# Changing an antibody Fv against a YCII-related domain-containing protein

The target is the YCII-related domain-containing protein from *Streptococcus gallolyticus*.

Target sequence: MFTMDVVIKNHLIPDDKRDELFEKHAQWVQENYDSGAFLLMGPYTTKEMTGLIIGQADSKVAIEAIAQADAFYPDYADYVINEFNINKINPKIAEIK

Starting antibody Fv, heavy chain then light chain: VH: EVQLLESGGGLVRPGGSLRLSCAASEFTIGDNSMVWVRQAPGKGLEWVSAISGEEGNTYYADSVKSRFTISRDNSKNTLYLQMNSLRAEDTAVYYCARALNSFYQEPDLWGRGTLVTVSS VL: QSVLTQPPSVSAAPGQKVAVSCSGSSSNLKYSGVSWYQQLPGTAPKLLIYDDNWRPSGIPDRFSGSKSGTSATLGITGLQTGDEADYYCGTYKYSLLGRVFGGGTRLTVL

The two are predicted to dock like this:
């Protein structure tokens, strides 16, 4: 299991590329959601242009490969990755809406 | 209760200035992204400006760039909009809003609005 | 021209259902989450739906959102006279680093 903070450096993105790069980023998110690598995600309430991903992969190398496939890598985002082990899951997580 | 209260609206001549205030109750402005949205009489909603999260980066609609300045005073838990070089097309009700998050900044909690009239 | 297009008005009878549409470009709608706002006469707007289909706490489930391609829809079931209001869609526009709203749709409950 891992957490990944995707910290987008929005002011470094060229204006004429911003729509294209965000579209490719959204596709990257959707592909990893569909594969089951990304399980829970959303933007932080207080951290600008920063999203949290909770996901799964076979190794840290695999997690880094997922991050490197994002259109913002390496110049337009930082990827802060932390691996963790599950100790508890409250079944109410599936009822959040 | 969690609230936003705008003040500082009024009548001003073209080229004049106003400072709007927005006081927050029961939440901390400095932890949240905050937005100004305006609505001209009988018209739709127009996003004006945002100040983002703890970082405090500022964003402006093209129609107000260089004329308006968003700021906050965390010690007073108050958001401001300094409006300079006002024009007739700036006439609107100005809403202060808390953003749901610091990424997409959807206005979630809204104040009641304050009317700004720019007329000679 | 507005980035997001809404019909100027819709109407339905009490107890019925209605849909309010919002359309835009792929870059403004397909890959950016849609929010919906209710503005009752003489009041501030209220967030009904965010990120296409999520309801904030306190919004009844008779309000729903969906999106397909470049078209988003606010659905309202069990219409009440108190639902008579203006409804706005909104999204984040990456090229502007800010939010945009649709022109609004007036719902009349007859």
């Amino acid at each position: 299991m891992f957490t990944m903070d995707v910290v987008i450096k929005n002011h470094l993105i060229p204006d004429d590329k911003r729509d294209e790069l965000f579209e490719k980023h959204a596709q990257w998110v959707q592909e990893n959601y569909d594969s089951g690598a990304f399980l829970l995600m959303g933007p932080y309430t207080t951290k600008e242009m920063t999203g949290l991903i909770i996901g799964q992969a076979d190794s840290k190398v695999a997690i880094e490969a997922i991050a490197q496939a994002d259109a913002f890598y390496p110049d337009y985002a930082d990827y802060v990755i932390n691996e963790f082990n599950i100790n508890k899951i409250n079944p109410k997580i599936a009822e959040i809406k | 209760e969690v609230q936003l209260l705008e003040s500082g609206g009024g009548l001003v001549r073209p080229g004049g200035s106003l400072r709007l205030s927005c006081a927050a109750s029961e939440f901390t402005i400095g932890d949240n992204s905050m937005v100004w949205v305006r609505q001209a009489p009988g018209k739709g909603l127009e996003w004006v400006s945002a100040i983002s999260g703890e970082e405090g980066n500022t964003y402006y609609a093209d129609s107000v760039k260089s004329r308006f300045t968003i700021s906050r005073d965390n010690s007073k838990n108050t958001l401001y909009l300094q409006m300079n070089s006002l024009r007739a097309e700036d006439t609107a009700v100005y809403y202060c809003a808390r953003a749901l998050n610091s990424f997409y900044q959807e206005p979630d909690l809204w104040g009641r609005g304050t009317l700004v009239t720019v007329s000679s | 021209q507005s980035v997001l297009t809404q019909p100027p008005s819709v109407s339905a009878a009490p107890g019925q259902k209605v849909a309010v549409s919002c359309s835009g470009s792929s870059s403004n709608l397909k890959y950016s989450g849609v929010s919906w706002y209710q503005q009752l006469p003489g009041t501030a707007p209220k967030l009904l739906i965010y990120d296409d289909n999520w309801r904030p706490s306190g919004i009844p489930d008779r309000f729903s959102g969906s999106k397909s391609g470049t078209s988003a829809t606010l659905g309202i079931t069990g219409l009440q006279t108190g639902d008579e209001a203006d409804y706005y869609c909104g999204t984040y526009k990456y090229s502007l680093l800010g939010r945009v709203f649709g022109g609004g749709t007036r719902l009349t409950v007859l």

Every structure and outcome below was predicted by a computational model, and none has been checked by experiment.

Trial 1. The changes were heavy-chain S102G, in CDR-H3, + light-chain N53D, in CDR-L2. Together they were predicted to strengthen binding, and the new design became the incumbent. Residues are numbered sequentially along each chain. Heavy-chain S102 had paired backbone to backbone with target Y44, T45 and M49, and its side chain had bonded to the backbone of T45. G102 kept only the backbone bonds to Y44 and M49. Light-chain N53 had made slight contact with target K97, whereas D53 formed a salt bridge with it. Heavy-chain E54 also gained a salt bridge with target K47. The added charge pairing probably helped, but the trial can't divide credit between the two changes.

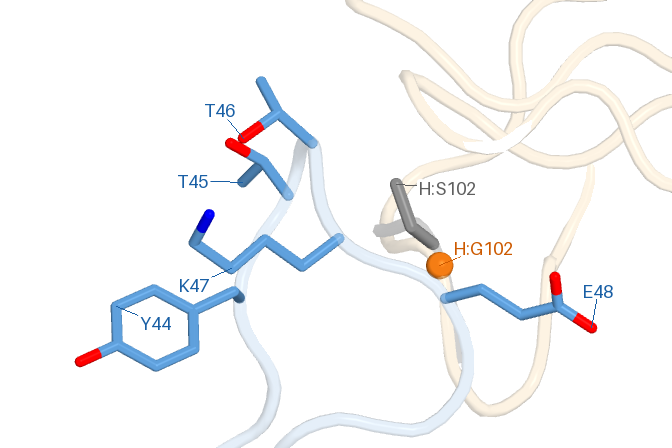
Heavy-chain S102G beside target residues Y44 to E48, with the old side chain in gray, the new one in orange and the target in blue. Throughout, dashed lines are the polar contacts of just the one model drawn; the discussion ignores those that don't recur across predictions.

Trial 2. Heavy-chain D31S, in CDR-H1, was joined to light-chain L97W, in CDR-L3. Predicted affinity was much lower, so the incumbent stayed. D31 had only grazed target T45 and T46, while L97 had rested against target R18. The model did not settle on a reliable placement for the new design, so there are no new contacts to compare. The bulk of tryptophan may have been hard to fit near R18, though the pair was not separated here.

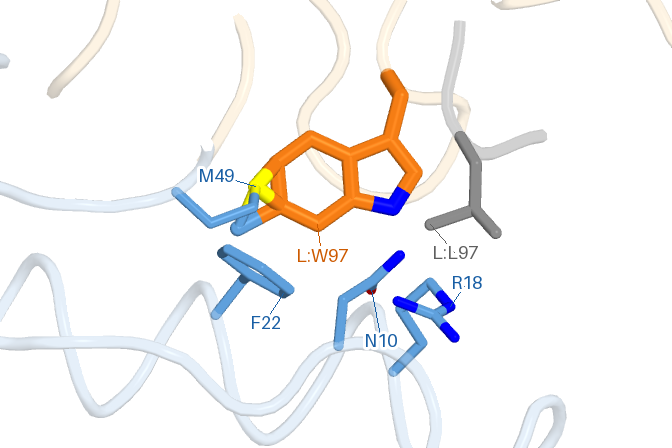
Light-chain L97W near target residues N10, R18, F22 and M49.

Trial 3. A single change, heavy-chain F103W, was made in CDR-H3. The modelled interface improved, and this design replaced the incumbent. F103 had sat against target I8, F22, P43 and M49. W103 kept all four and added H25, T50 and G51. A larger aromatic side chain likely covered more of this mostly nonpolar patch, which draws on both helix and strand residues. Light-chain Y94 shifted too, gaining contact with target M49 and losing it with R18.

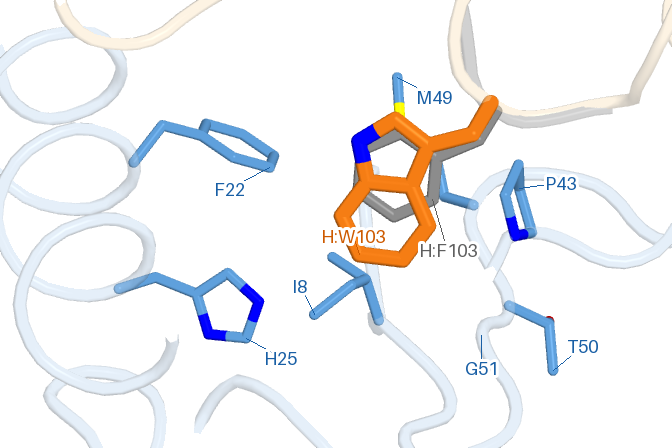
Heavy-chain F103W among target residues I8, F22, H25, P43, M49, T50 and G51.

Trial 4. Heavy-chain D108Y, in CDR-H3, came with light-chain L97N, in CDR-L3. The pair was predicted to weaken binding severely, and the incumbent was kept. Position 108 had no lasting contact with the target before or after. At position 97, asparagine stayed against target R18 and gained a hydrogen bond to N10. Elsewhere, heavy-chain E54 lost its backbone pairing and its contact with target T46, and E55 lost its contact with K47. Those losses fit the decline, but the contacts don't show which change caused them.

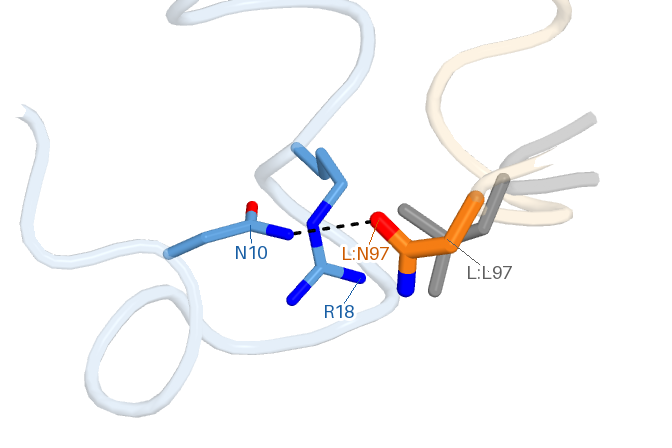
Light-chain L97N beside target residues N10 and R18.

Trial 5. Here heavy-chain N101V, in CDR-H3, was combined with light-chain S95W, in CDR-L3. Predicted affinity fell sharply, and the incumbent remained. N101 had rested against target P43, and S95 had only lightly met target D19. No dependable arrangement emerged for the double variant, so its contacts can't be read. One possible reason is the size of tryptophan where a small serine had been, but valine's part is equally untested.

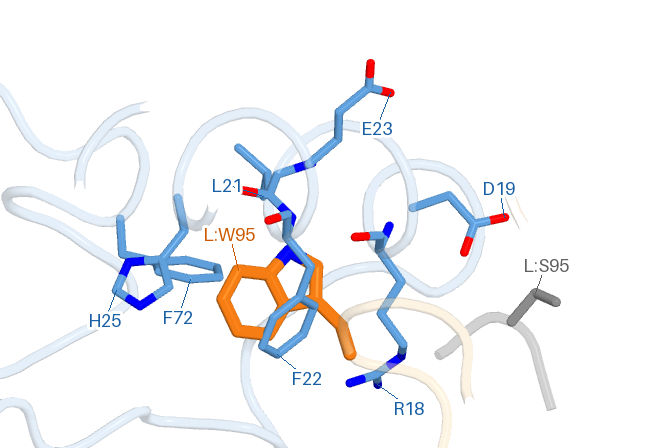
Light-chain S95W laid onto the earlier design's pose, near target residues R18, D19, F22 and E23.

Trial 6. The next pair was heavy-chain Y104T, in CDR-H3, + light-chain L97N, the change already seen in trial 4. This time the modelled interface improved, and the design was carried forward as the incumbent. Heavy-chain Y104 had touched target P43, a contact T104 did not keep. Light-chain N97 formed hydrogen bonds to target N10 and R18, where L97 had only lain against R18. The backbone of light-chain Y94 also gained a hydrogen bond to R18. A polar side chain plausibly suits these two polar target residues better than leucine. Because L97N also appeared in trial 4, suspicion there shifts toward D108Y, without proof.

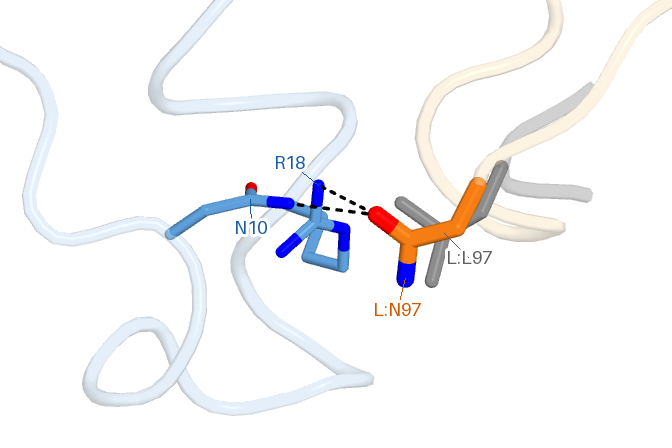
Light-chain L97N beside target residues N10 and R18.

Trial 7. Two heavy-chain changes were made: D31T in CDR-H1 + N57R in CDR-H2. Predicted affinity was essentially unchanged, so the incumbent stayed. T31 made the same slight contact with target T45 and T46 as D31 had. N57 had held a hydrogen bond to target E48; R57 formed a salt bridge with E48 instead and reached H11. Meanwhile heavy-chain Y59 lost its contact with E48, W103 its contact with H25, and light-chain Y92 its contact with M49. The gain in charge pairing may have been offset by these losses.

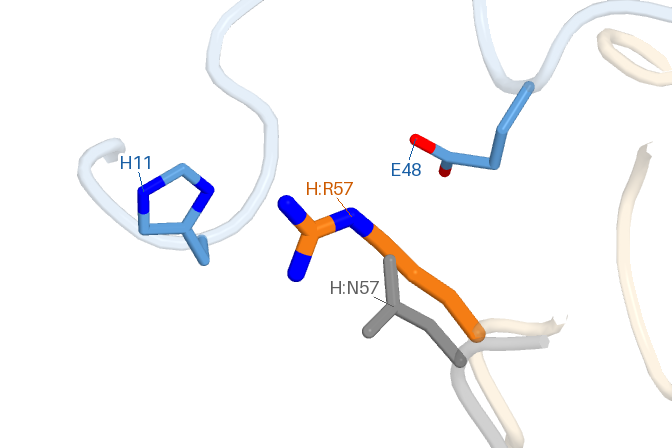
Heavy-chain N57R beside target residues H11 and E48.

Trial 8. Heavy-chain D31S returned, now with light-chain Y31F in CDR-L1. The pair left predicted binding about level, and the incumbent was retained. S31 touched target T45 and T46 as lightly as D31 had. Light-chain Y31 had lain against target E23, A26 and Q27 and bonded to Q27; F31 kept E23 and A26 but lost Q27. The retained aromatic ring may explain why so little changed. Since D31S was tolerated here, the large loss in trial 2 points more toward L97W.

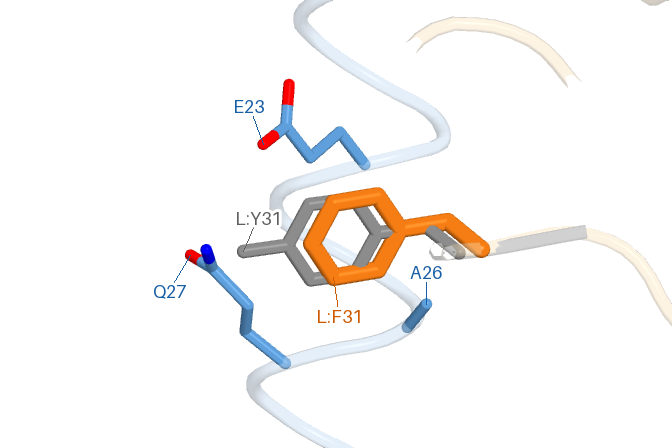
Light-chain Y31F beside target residues E23, A26 and Q27.

Trial 9. Light-chain Y94S, in CDR-L3, was tried alone. It was predicted to weaken binding, and the incumbent stayed in place. The backbone hydrogen bond to target R18 survived, as did contact with F22, and S94 gained a hydrogen bond to D19. Contact with target M49 was lost, both by this residue and by light-chain Y92. Serine is small and has no aromatic ring, so it probably covered the nonpolar F22 and M49 less well, and the new polar bond did not make up for that.

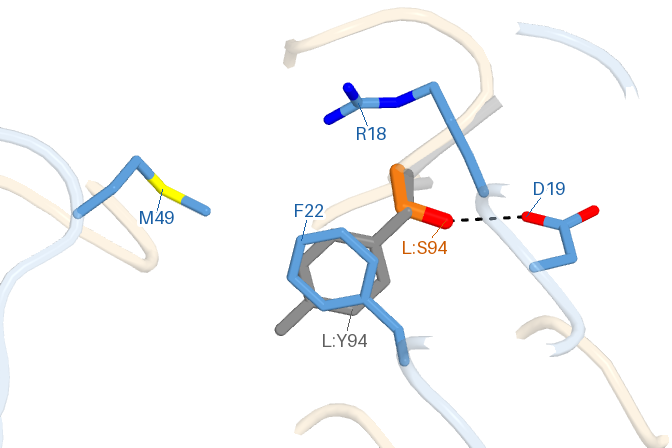
Light-chain Y94S among target residues R18, D19, F22 and M49.

Trial 10. Heavy-chain S33I, in CDR-H1, was paired with heavy-chain Q105R, in CDR-H3. The modelled interface deteriorated badly, leaving the incumbent unchanged. S33 had just met target T45, and I33 just met K47. Q105 had no stable target contact, while R105 formed a salt bridge with E48. Even so, heavy-chain E54 lost its backbone pairing with target T46, Y59 its hydrogen bond to N10, and W103 its contact with G51. A new charge pair evidently did not outweigh the disruption around it.

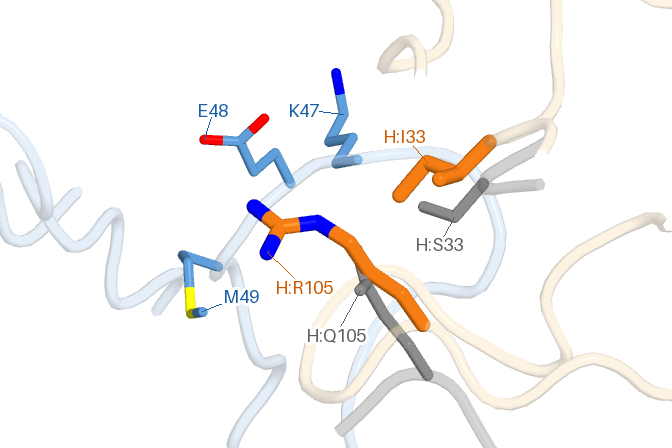
Heavy-chain S33I and Q105R near target residues K47, E48 and M49.

Trial 11. Heavy-chain G102Y, in CDR-H3, was a single change. Predicted affinity was far lower, and the incumbent held. G102 had paired backbone to backbone with target Y44 and M49. With tyrosine there, the model gave no trustworthy placement against the target. A likely reason is size: a large side chain may not fit where the two backbones run so close.

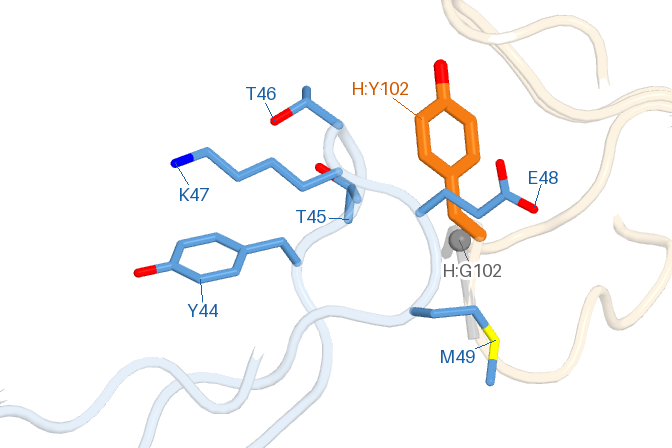
Heavy-chain G102Y near target residues Y44 to M49.

Trial 12. Heavy-chain S33I was tried again, this time with light-chain G98R in CDR-L3. Binding was predicted to be weaker, and the incumbent was kept. I33 now leaned on target T46, while position 98 had no lasting target contact before or after. Heavy-chain E54 again lost its backbone pairing with T46, and Y59 again lost its hydrogen bond to N10; N57 also lost contact with E48. S33I was common to both trials with these losses, so it is a reasonable suspect, though it was never tested alone.

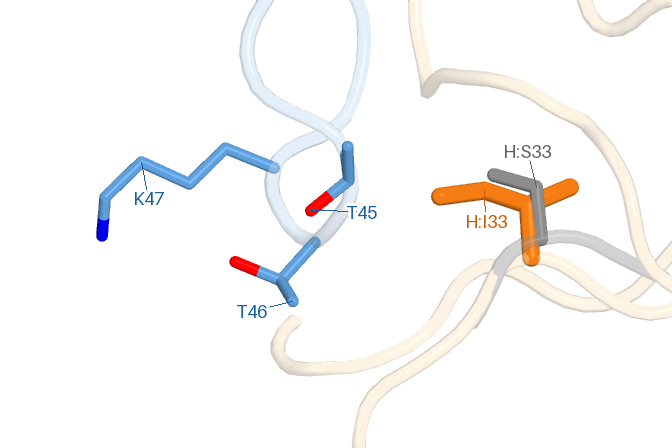
Heavy-chain S33I beside target residues T45, T46 and K47.

Trial 13. Heavy-chain E55G, in CDR-H2, was combined with heavy-chain N101M, in CDR-H3. The pair was predicted to weaken binding greatly, and the incumbent stayed. E55 had touched target K47 and E48, and its side chain had bonded to the backbone of E48; N101 had rested against P43. The variant's placement was too uncertain to compare contacts. Glycine has no side chain to replace what E55 supplied, which may have contributed, but methionine's share is unknown.

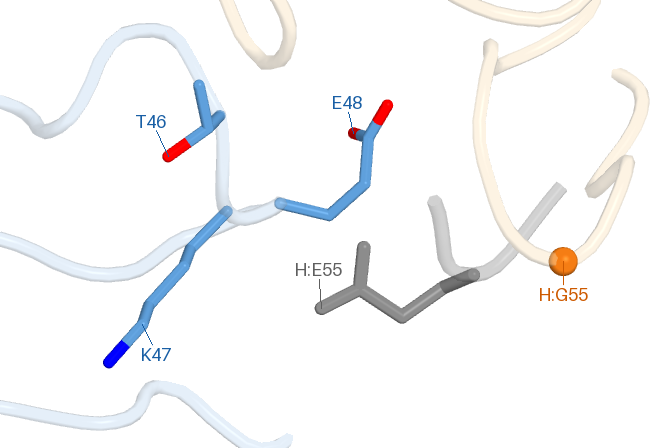
Heavy-chain E55G beside target residues T46, K47 and E48.

Trial 14. Two CDR-L1 changes were made in the light chain, N28K + Y31R. Predicted affinity was lower, and the incumbent remained. Position 28 had no stable target contact in either design. R31 formed salt bridges with target D19 and E23, but contact with A26 and Q27 was lost. Light-chain S95 also lost its backbone bond to D19, as did heavy-chain Y59 its bond to N10 and N57 its contact with E48. Opposite charges alone apparently did not replace what the aromatic ring and its surroundings had provided.

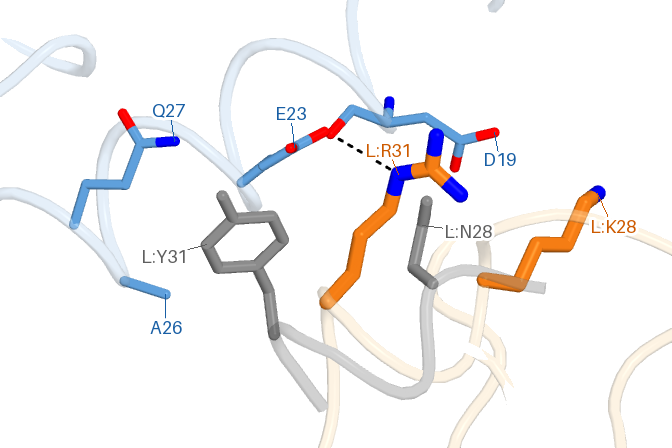
Light-chain N28K and Y31R near target residues D19, E23, A26 and Q27.

Trial 15. Heavy-chain N57H, in CDR-H2, was joined to light-chain N28K. The modelled interface was neither better nor worse to any clear degree, so the incumbent stayed. H57 kept both the hydrogen bond and the contact with target E48 that N57 had made, which fits the flat result. K28 again had no stable target contact. As N28K was tolerated here, the decline in trial 14 more likely came from Y31R.

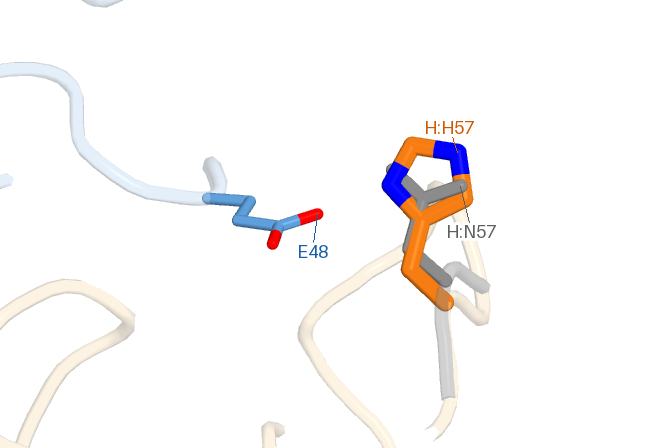
Heavy-chain N57H beside target residue E48.

The best design overall was the incumbent from trial 6, carrying heavy-chain S102G, F103W and Y104T with light-chain N53D and L97N. Its predicted affinity was much higher than that of the starting antibody.

Final design, heavy chain then light chain: VH: EVQLLESGGGLVRPGGSLRLSCAASEFTIGDNSMVWVRQAPGKGLEWVSAISGEEGNTYYADSVKSRFTISRDNSKNTLYLQMNSLRAEDTAVYYCARALNGWTQEPDLWGRGTLVTVSS VL: QSVLTQPPSVSAAPGQKVAVSCSGSSSNLKYSGVSWYQQLPGTAPKLLIYDDDWRPSGIPDRFSGSKSGTSATLGITGLQTGDEADYYCGTYKYSLNGRVFGGGTRLTVL

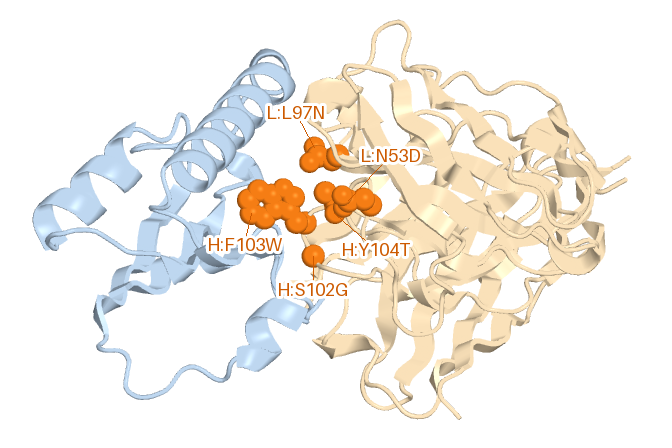
The whole final complex, with the target in pale blue, the antibody in pale orange and the changed side chains as orange spheres.

What this target wants from a binder, as far as the predictions go, starts with heavy-chain position 103. They favored a large aromatic there, with tryptophan ahead of phenylalanine, to cover target I8, F22, P43 and M49. Light-chain position 94 also favored an aromatic, since serine alone cost predicted affinity. At light-chain position 31, phenylalanine was tolerated beside D31S, while arginine fared worse beside N28K, so an aromatic again looks safer.

Heavy-chain position 102 favored something small: glycine was part of an improvement, and tyrosine alone was very damaging. Light-chain position 97, facing target N10 and R18, seemed to suit asparagine, although its two trials split with different partners; tryptophan there is best avoided. An acidic residue at light-chain position 53 can pair with target K97, though its benefit was never isolated.

Around target E48, heavy-chain position 57 accepted asparagine, histidine or arginine with little predicted difference. Heavy-chain E55 is worth keeping, and S33I and D108Y are worth avoiding, but each of these rests on paired changes. The broader lesson is to preserve the contacts of heavy-chain E54 and Y59 with the target, and not to expect a new salt bridge to pay for losing them.